# Changing a minibinder against a TIGR04076 family protein

The target is a TIGR04076 family protein from the Terrabacteria group, or possibly one domain of it: MSRDFELYDLRVTVVAIEGRSVCGMEVGDYFELINSAHLKIPADKHFCIYALNSVLPFLAAKQRVLAENDWLERDSLMICPDPEERLIMKVERVAKRTMDSDELT

The starting binder is a helical design of 65 residues: SSRAERFEIPKQQIRGMLDLAEANRGDRVMYAFLAAAIRQYADRVERGYPGFDKEFLRAARAQVQ

Folding the sequences together gives this model.
């Protein structure tokens, strides 16, 4: 039997770079996690793999509704721990999709 | 940016990973991934942010041993 559930599409956006970008990043650069598992980056842009790695552990959880007081339920700030860049990112929910759990096995 | 913001964001980020690890303690693969992510992130914070709360980092590492 099919079971529906809801997942958020996410956008991770660079909102500040307090040092020197070493990966060619700019404020406003982003990637999206769409349709559960598809990483999407704008055409002719890139996203630093080390910045991505620093937020990756949270993405699956952020795709779901969390407890009201959970830090991740808000639009949370995250930082790449590279001291040269001090690159700060915001993880946002940008759309909600109804998913069929039988398709995601 | 302020020193408080610089330390509060990574501290909250580590707490978030610790909470996720607890939520996934019954999933050995996911727990191992989160524990490794916590240790890696903590090591990078310790090296990159002089004056960061070392006791906090030691406790975080210990929690995922």
């Amino acid at each position: 039997m099919s079971r529906d559930f809801e997942l958020y599409d996410l956008r991770v956006t660079v909102v500040a770079i307090e040092g020197r970008s070493v990966c060619g990043m700019e404020v406003g650069d982003y990637f999206e996690l769409i349709n559960s598992a598809h990483l999407k980056i704008p055409a002719d842009k890139h996203f630093c793999i080390y910045a991505l790695n620093s937020v990756l552990p949270f993405l699956a959880a952020k795709q779901r509704v969390l407890a009201e007081n959970d830090w991740l339920e808000r639009d949370s700030l995250m930082i790449c721990p590279d001291p040269e860049e001090r690159l700060i990112m915001k993880v946002e929910r940008v759309a909600k999709r109804t998913m069929d759990s039988d398709e995601l096995t | 940016s302020s020193r408080a913001e610089r330390f509060e964001i990574p501290k909250q980020q580590i707490r978030g990973m610790l909470d996720l690890a607890e939520a996934n303690r019954g999933d050995r693969v996911m727990y191992a991934f989160l524990a490794a992510a916590i240790r890696q992130y903590a090591d990078r914070v310790e090296r990159g942010y002089p004056g960061f709360d070392k006791e906090f980092l030691r406790a975080a590492r210990a929690q995922v041993q």

The site on the target combines a helical surface (including Asn53, Ser54, Pro57, Phe58 and Trp71), strand residues Leu77, Met78, Ile79 and Ile88, and loops carrying Glu18, Pro81, Asp82 and Arg86. All structures and binding outcomes here come from computational modelling, with nothing measured. Each trial changes the baseline, the best design so far.

## Trial 1: Tyr41→Asp

Binder Tyr41 sits in helix 2, its contacts unknown because the starting design cannot be placed reliably on the target. Set against the baseline, the Asp variant's predicted binding is inferior. Trading an aromatic ring for a short acid leaves the placement unresolved.

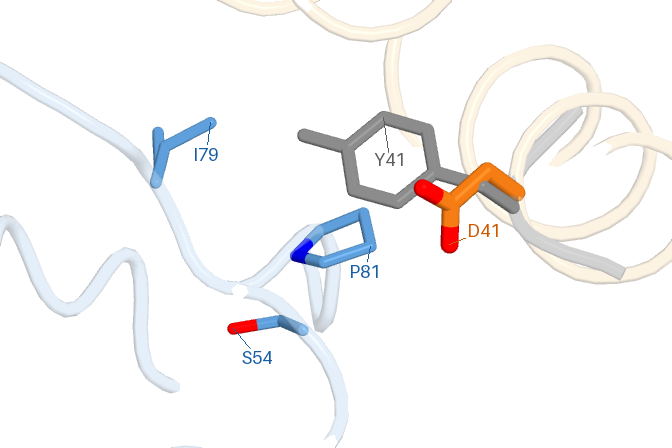
Tyr41→Asp with target Ser54, Ile79 and Pro81; close-ups show the old side chain in gray, the new in orange and target residues in blue. These views use one predicted model apiece and draw its polar contacts as dashes; a bond that most other predictions lack is treated as absent in the text.

## Trial 2: Arg6→Lys, Pro10→Lys, Leu20→Phe, Leu34→His

Three changes fall in helix 1 and His34 in helix 2, all at positions without known partners. Together they lower predicted affinity. The binding mode stays uncertain, so the cause is unclear.

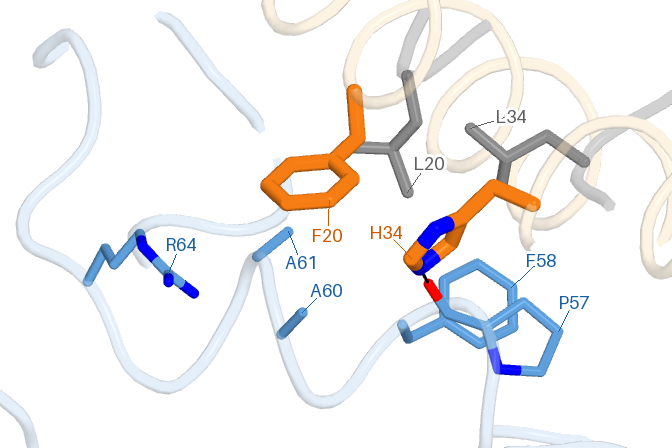
Leu20→Phe and Leu34→His with target Pro57, Phe58 and Ala61.

## Trial 3: Met17→Phe, Leu20→Val, Phe33→Ile, Tyr41→Trp

These changes reshape hydrophobic side chains on helices 1 and 2. Modelled binding drops, and no dependable interface emerges to explain why.

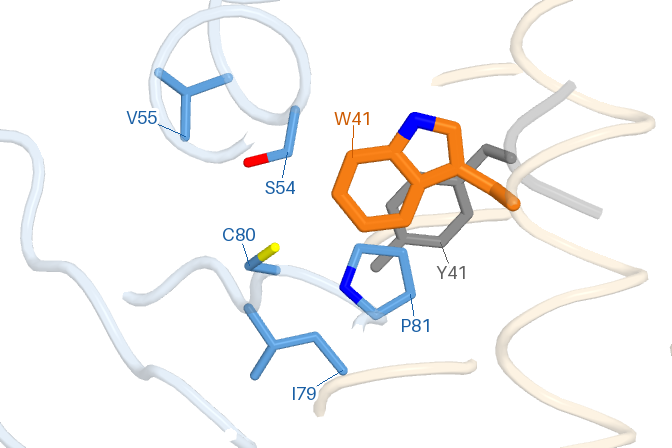
Tyr41→Trp with target Ser54, Ile79 and Pro81.

## Trial 4: Ile9→Leu, Gln12→Pro, Gly16→Leu, Tyr41→Phe

Helix 1 takes three changes, while Tyr41 loses its hydroxyl. Predicted binding trails the baseline's. Proline may disturb the helix, though the still unplaced binder cannot confirm that.

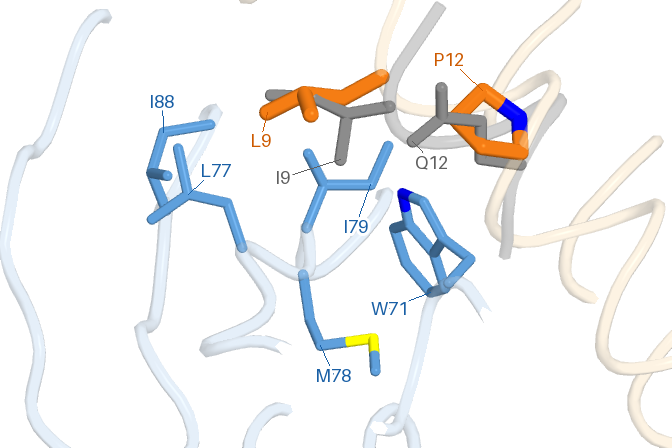
Ile9→Leu and Gln12→Pro with target Trp71, Leu77 and Ile79.

## Trial 5: Gln12→Phe, Phe33→Leu, Arg44→Leu, Tyr49→Trp

Two polar helix residues turn hydrophobic, Phe33 shrinks, and Tyr49, in the loop after helix 2, grows. This set is expected to reduce affinity. The extra greasy surface brings no settled docking.

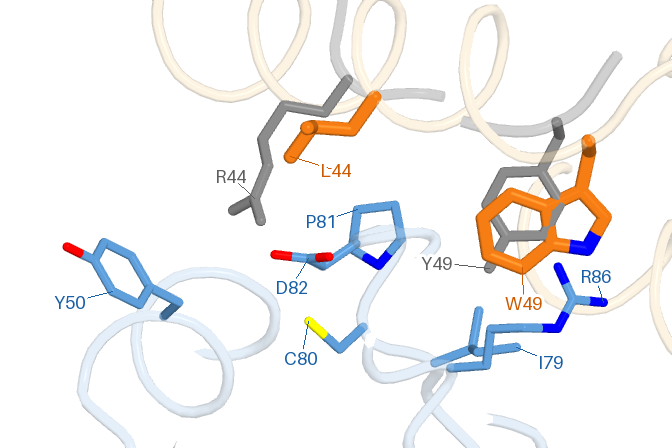
Tyr49→Trp and Arg44→Leu with target Pro81, Asp82 and Arg86.

## Trial 6: Glu5→Ser, Ile9→Thr, Pro10→Phe, Tyr49→Val

Helix 1 gains two small polar residues and a ring, while the loop loses its tyrosine. The variant's computed binding is inferior to the baseline's, again without trustworthy contacts to interpret.

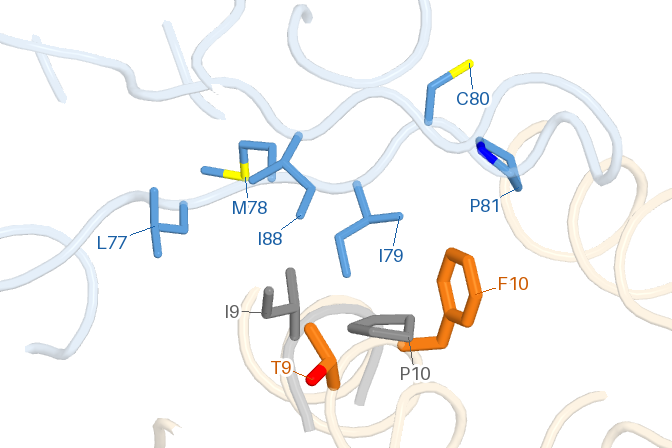
Ile9→Thr and Pro10→Phe with target Leu77, Ile79 and Ile88.

## Trial 7: Ala37→Gly, Arg44→Asn, Gly48→Ala

All three positions lie in helix 2. The changes lower predicted affinity. Glycine and asparagine favor helices less than the residues they replace, a possible cost, but the placement remains unknown.

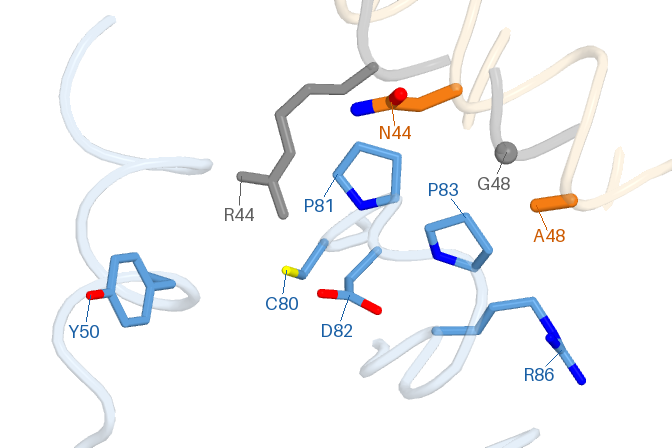
Arg44→Asn and Gly48→Ala with target Tyr50, Pro81 and Asp82.

## Trial 8: Gly48→Pro

The flexible glycine ending helix 2 becomes a rigid proline. Modelled binding stays about level. Neither version docks convincingly, and the starting design remains the baseline.

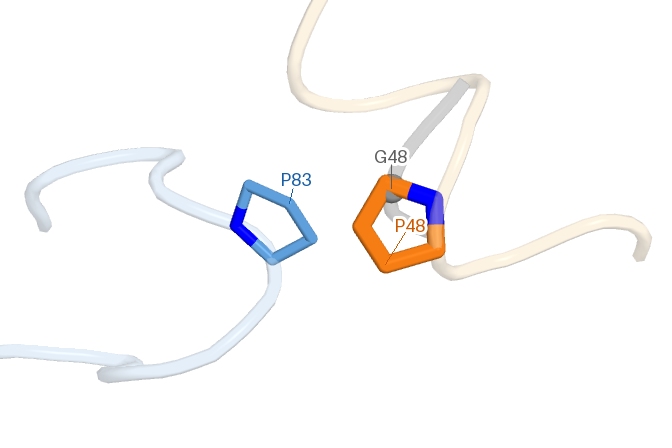
Gly48→Pro with target Pro83.

## Trial 9: Ala35→Val

A small side chain in helix 2, with no known partner, gains two methyl groups. Predicted binding far surpasses the baseline's, and Val35 is carried forward.

The binder now has a defined position, with helices 1 and 2 against the target. Yet Val35 makes no lasting contact there. The contacts do not explain the gain; the valine may help the binder's own helices settle together.

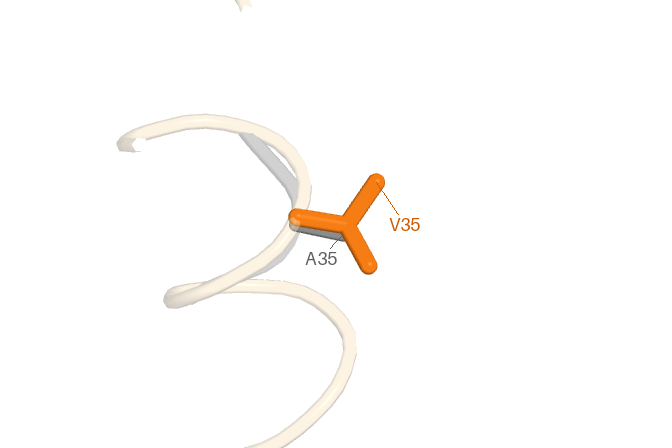
Ala35→Val, with no target residue close enough to draw.

## Trial 10: Gln13→Ser, Leu34→Phe, Val45→Thr, Tyr49→Lys

Binder Gln13 hydrogen-bonds to the target backbone at Ser54 and Ile79 and lies against Phe58 and Met78. Leu34 grazes target Pro57, Val45 meets Pro81, and Tyr49 rests on Pro81 and Arg86.

Incorporating these changes is predicted to reduce affinity sharply. The defined placement disappears. Serine probably lacks glutamine's reach and lysine lacks tyrosine's flat face, but their effects cannot be separated.

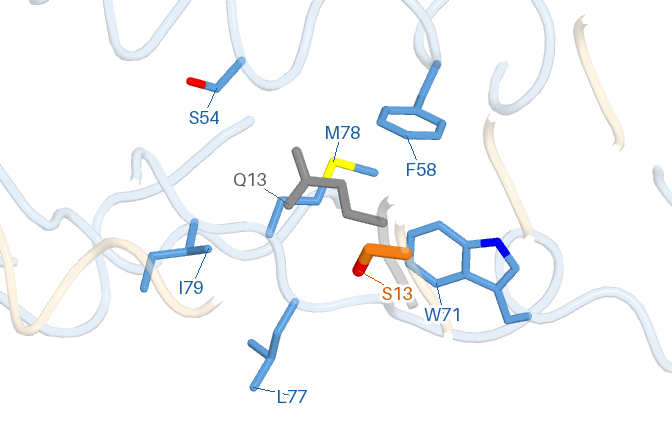
Gln13→Ser, with the variant laid onto the earlier design's pose, beside target Ser54, Phe58 and Ile79.

## Trial 11: Gln12→Leu, Gln13→Ile, Gln40→Tyr, Arg44→His

Binder Gln12 leans on target Trp71, next to Gln13 and its backbone bonds. Gln40 hydrogen-bonds to target Asn53. Arg44 bonds to the target's Ser54 and Tyr50 backbone, touches Pro81 and forms a salt bridge with Asp82.

Against the baseline, modelled binding is far inferior, and docking becomes uncertain. Replacing so many polar anchors at once may be too much.

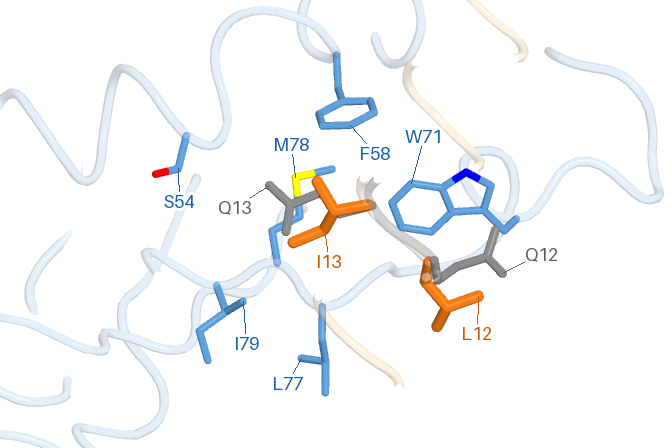
Gln13→Ile and Gln12→Leu, with the variant laid onto the earlier design's pose, beside target Phe58, Trp71 and Met78.

## Trial 12: Gln12→Lys

The binder glutamine beside target Trp71 becomes longer and positively charged. This greatly lowers predicted affinity, and the binder loses its clear placement. Lysine can ordinarily lie along an aromatic ring, so the old contact offers little explanation.

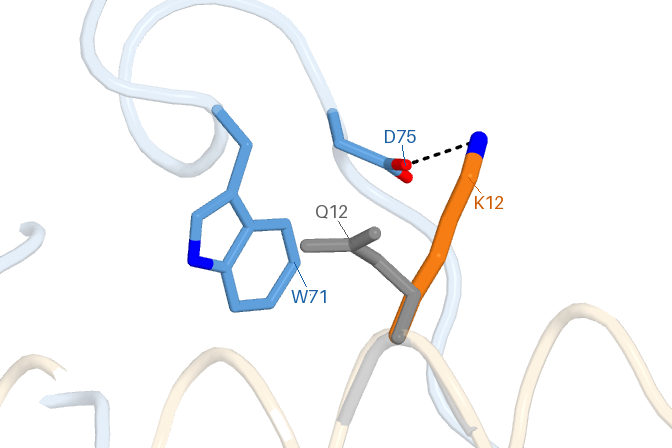
Gln12→Lys with target Trp71 and Asp75.

## Trial 13: Gln12→Lys, Phe33→Tyr, Gly51→Ala

The same lysine comes with two more changes. Binder Phe33 rests against target Pro57, while loop residue Gly51 has no steady partner. Given all three, predicted binding rises, and they join the baseline.

Lys12 keeps the Trp71 contact, Tyr33 keeps Pro57, and Ala51 stays clear of the target. Since lysine alone fares badly, one or both companions apparently compensate. Alanine might stiffen the loop, but the unchanged partners reveal no mechanism.

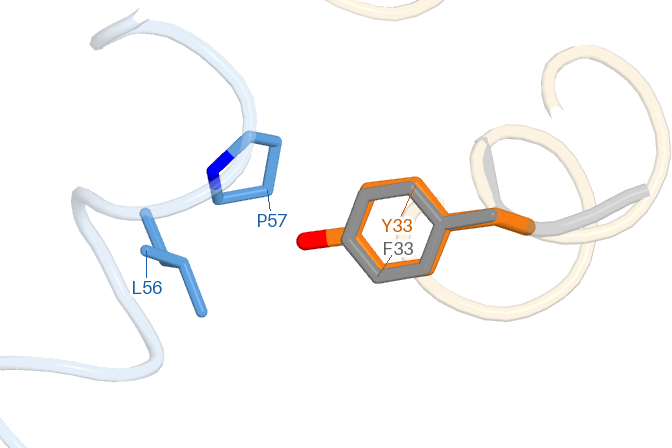
Phe33→Tyr with target Leu56 and Pro57.

## Trial 14: Arg3→Glu, Arg6→Ile, Val64→Ile

Binder Arg6, in helix 1, lies against target Glu18. Arg3 and helix 3's Val64 have no regular target contact. The variant's computed binding trails the baseline's by a wide margin.

Ile6 only brushes target Glu18 and Ile79, and the other two stay out of contact. Binder Tyr41 gains contact with target Ser54, but Arg44 loses its hydrogen bonds, as does the Gly48 backbone with target Arg86. Making helix 1 more negative near Glu18 could contribute, though no change is isolated.

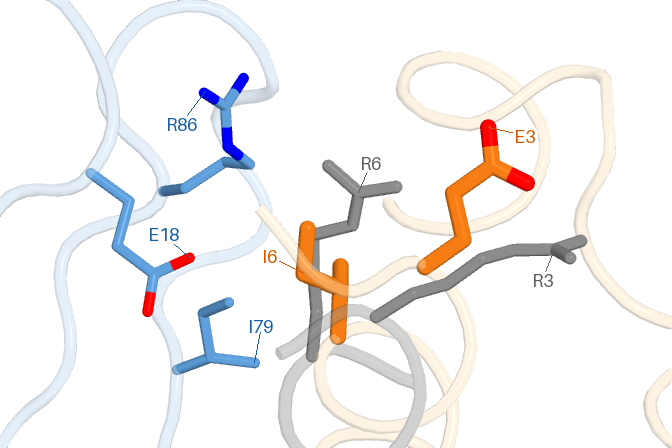
Arg6→Ile and Arg3→Glu with target Glu18, Ile79 and Arg86.

## Trial 15: Arg6→Ile, Pro10→Met, Gln13→Met, Ala42→Val

Binder Arg6 meets target Glu18, and Pro10 meets Ile79. Gln13 holds its backbone bonds amid target Phe58, Trp71 and Met78, while Ala42 in helix 2 has no steady partner. These changes are expected to boost affinity greatly, and all four are kept.

Ile6 now fits against target Glu18, Ile79 and Arg86, and Met10 retains Ile79. Met13 gives up the hydrogen bonds and nestles among target Phe58, Trp71, Met78 and Ile79. Val42 stays off the interface. Binder Tyr49 gains bonds to the target backbone at Pro81 and Asp82, plus contact with Pro83, while Arg44 loses its hydrogen bonds and salt bridge.

Flexible methionine plausibly suits this hydrophobic patch, and removing proline may steady helix 1. Credit belongs to the group: Ile6 also appears in the previous trial's much poorer variant.

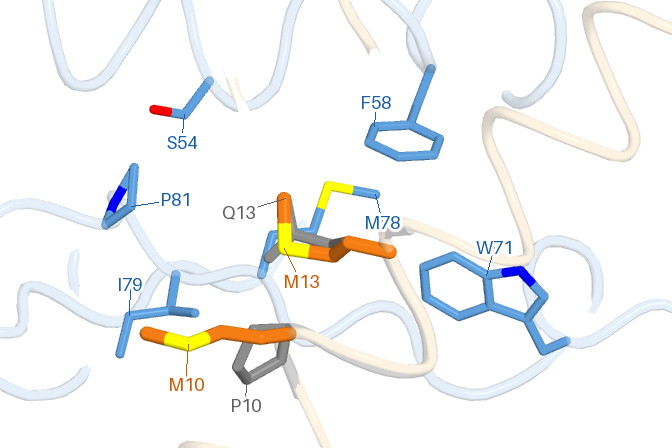
Gln13→Met and Pro10→Met with target Phe58, Trp71, Met78 and Ile79.

## Trial 16: Tyr49→Arg

Binder Tyr49 bonds to the target's loop backbone and lies against Pro81, Pro83 and Arg86. With arginine, predicted binding is about indistinguishable from the baseline's, so tyrosine stays.

Arg49 forms a salt bridge with target Glu18 but presses against the like-charged Arg86. Binder Gly48 and Met10 gain contacts, while Ile6, Ile9 and Ala37 lose some. Gains and losses seem to cancel.

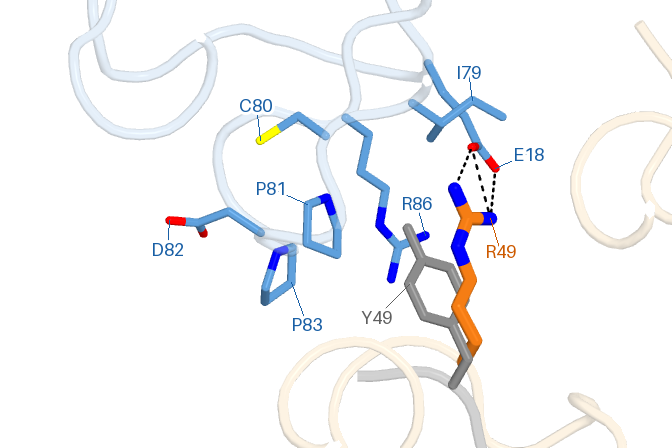
Tyr49→Arg with target Glu18, Pro81, Asp82 and Arg86.

## Trial 17: Ile9→Val, Leu20→Glu, Ala37→Asp, Tyr41→Phe

Binder Ile9 sits against target Leu77, Met78, Ile79 and Ile88. Leu20 covers target Phe58 and Ala61, and Ala37 meets Pro57. Tyr41 touches target Pro81 and hydrogen-bonds to Ile79's backbone. The changes lower predicted affinity steeply.

Val9 reaches only target Leu77 and Ile79, Glu20 disengages, and Asp37 merely skims Asn53. Phe41 lies against target Ser54 and Pro81 but cannot make the hydrogen bond. Binder Arg44 regains its salt bridge, while Tyr33 loses target Pro57. Acids facing hydrophobic surface and thinner packing probably share the blame.

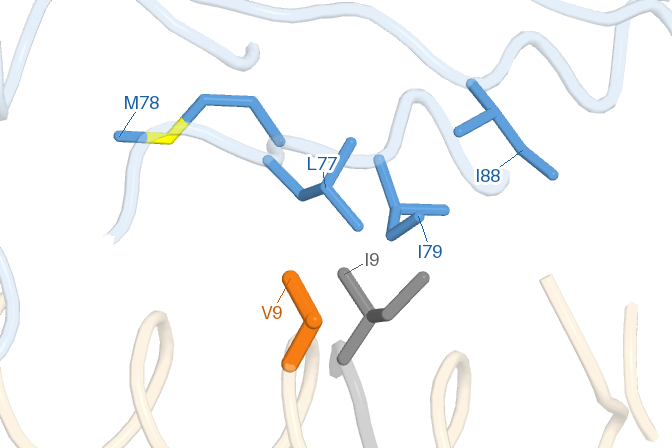
Ile9→Val with target Leu77, Met78, Ile79 and Ile88.

## What this target wants from a binder

The best design comes from trial 15, with a confidently modelled interface and predicted binding far above the start's. It carries Arg6→Ile, Pro10→Met, Gln12→Lys, Gln13→Met, Phe33→Tyr, Ala35→Val, Ala42→Val and Gly51→Ala.

Its sequence is: SSRAEIFEIMKKMIRGMLDLAEANRGDRVMYAYLVAAIRQYVDRVERGYPAFDKEFLRAARAQVQ

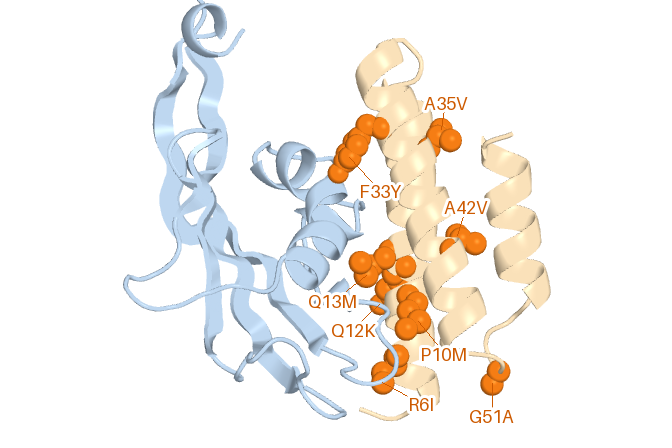
The final complex, with the target pale blue, the binder pale orange and side chains that differ from the start as orange spheres.

The predictions favor a hydrophobic face on helix 1. Binder Ile6, Ile9, Met10 and Met13 surround target Ile79, while Met17 and Leu20 cover Phe58. On helix 2, they favor an aromatic at 33 and a small nonpolar residue at 37 against target Pro57, with Gln40 bonding to Asn53.

Binder Tyr41 and Tyr49 combine ring contact at target Pro81 with hydrogen bonds to its neighboring backbone, although arginine does about as well at 49. Away from the interface, Val35 is the only change shown to help on its own.

The predictions argue against acids at binder positions 20, 37 and 41, shrinking Ile9, removing Tyr41's hydroxyl, and introducing Lys12 alone. Most of these warnings come from grouped changes, so they apply most firmly to the combinations tried.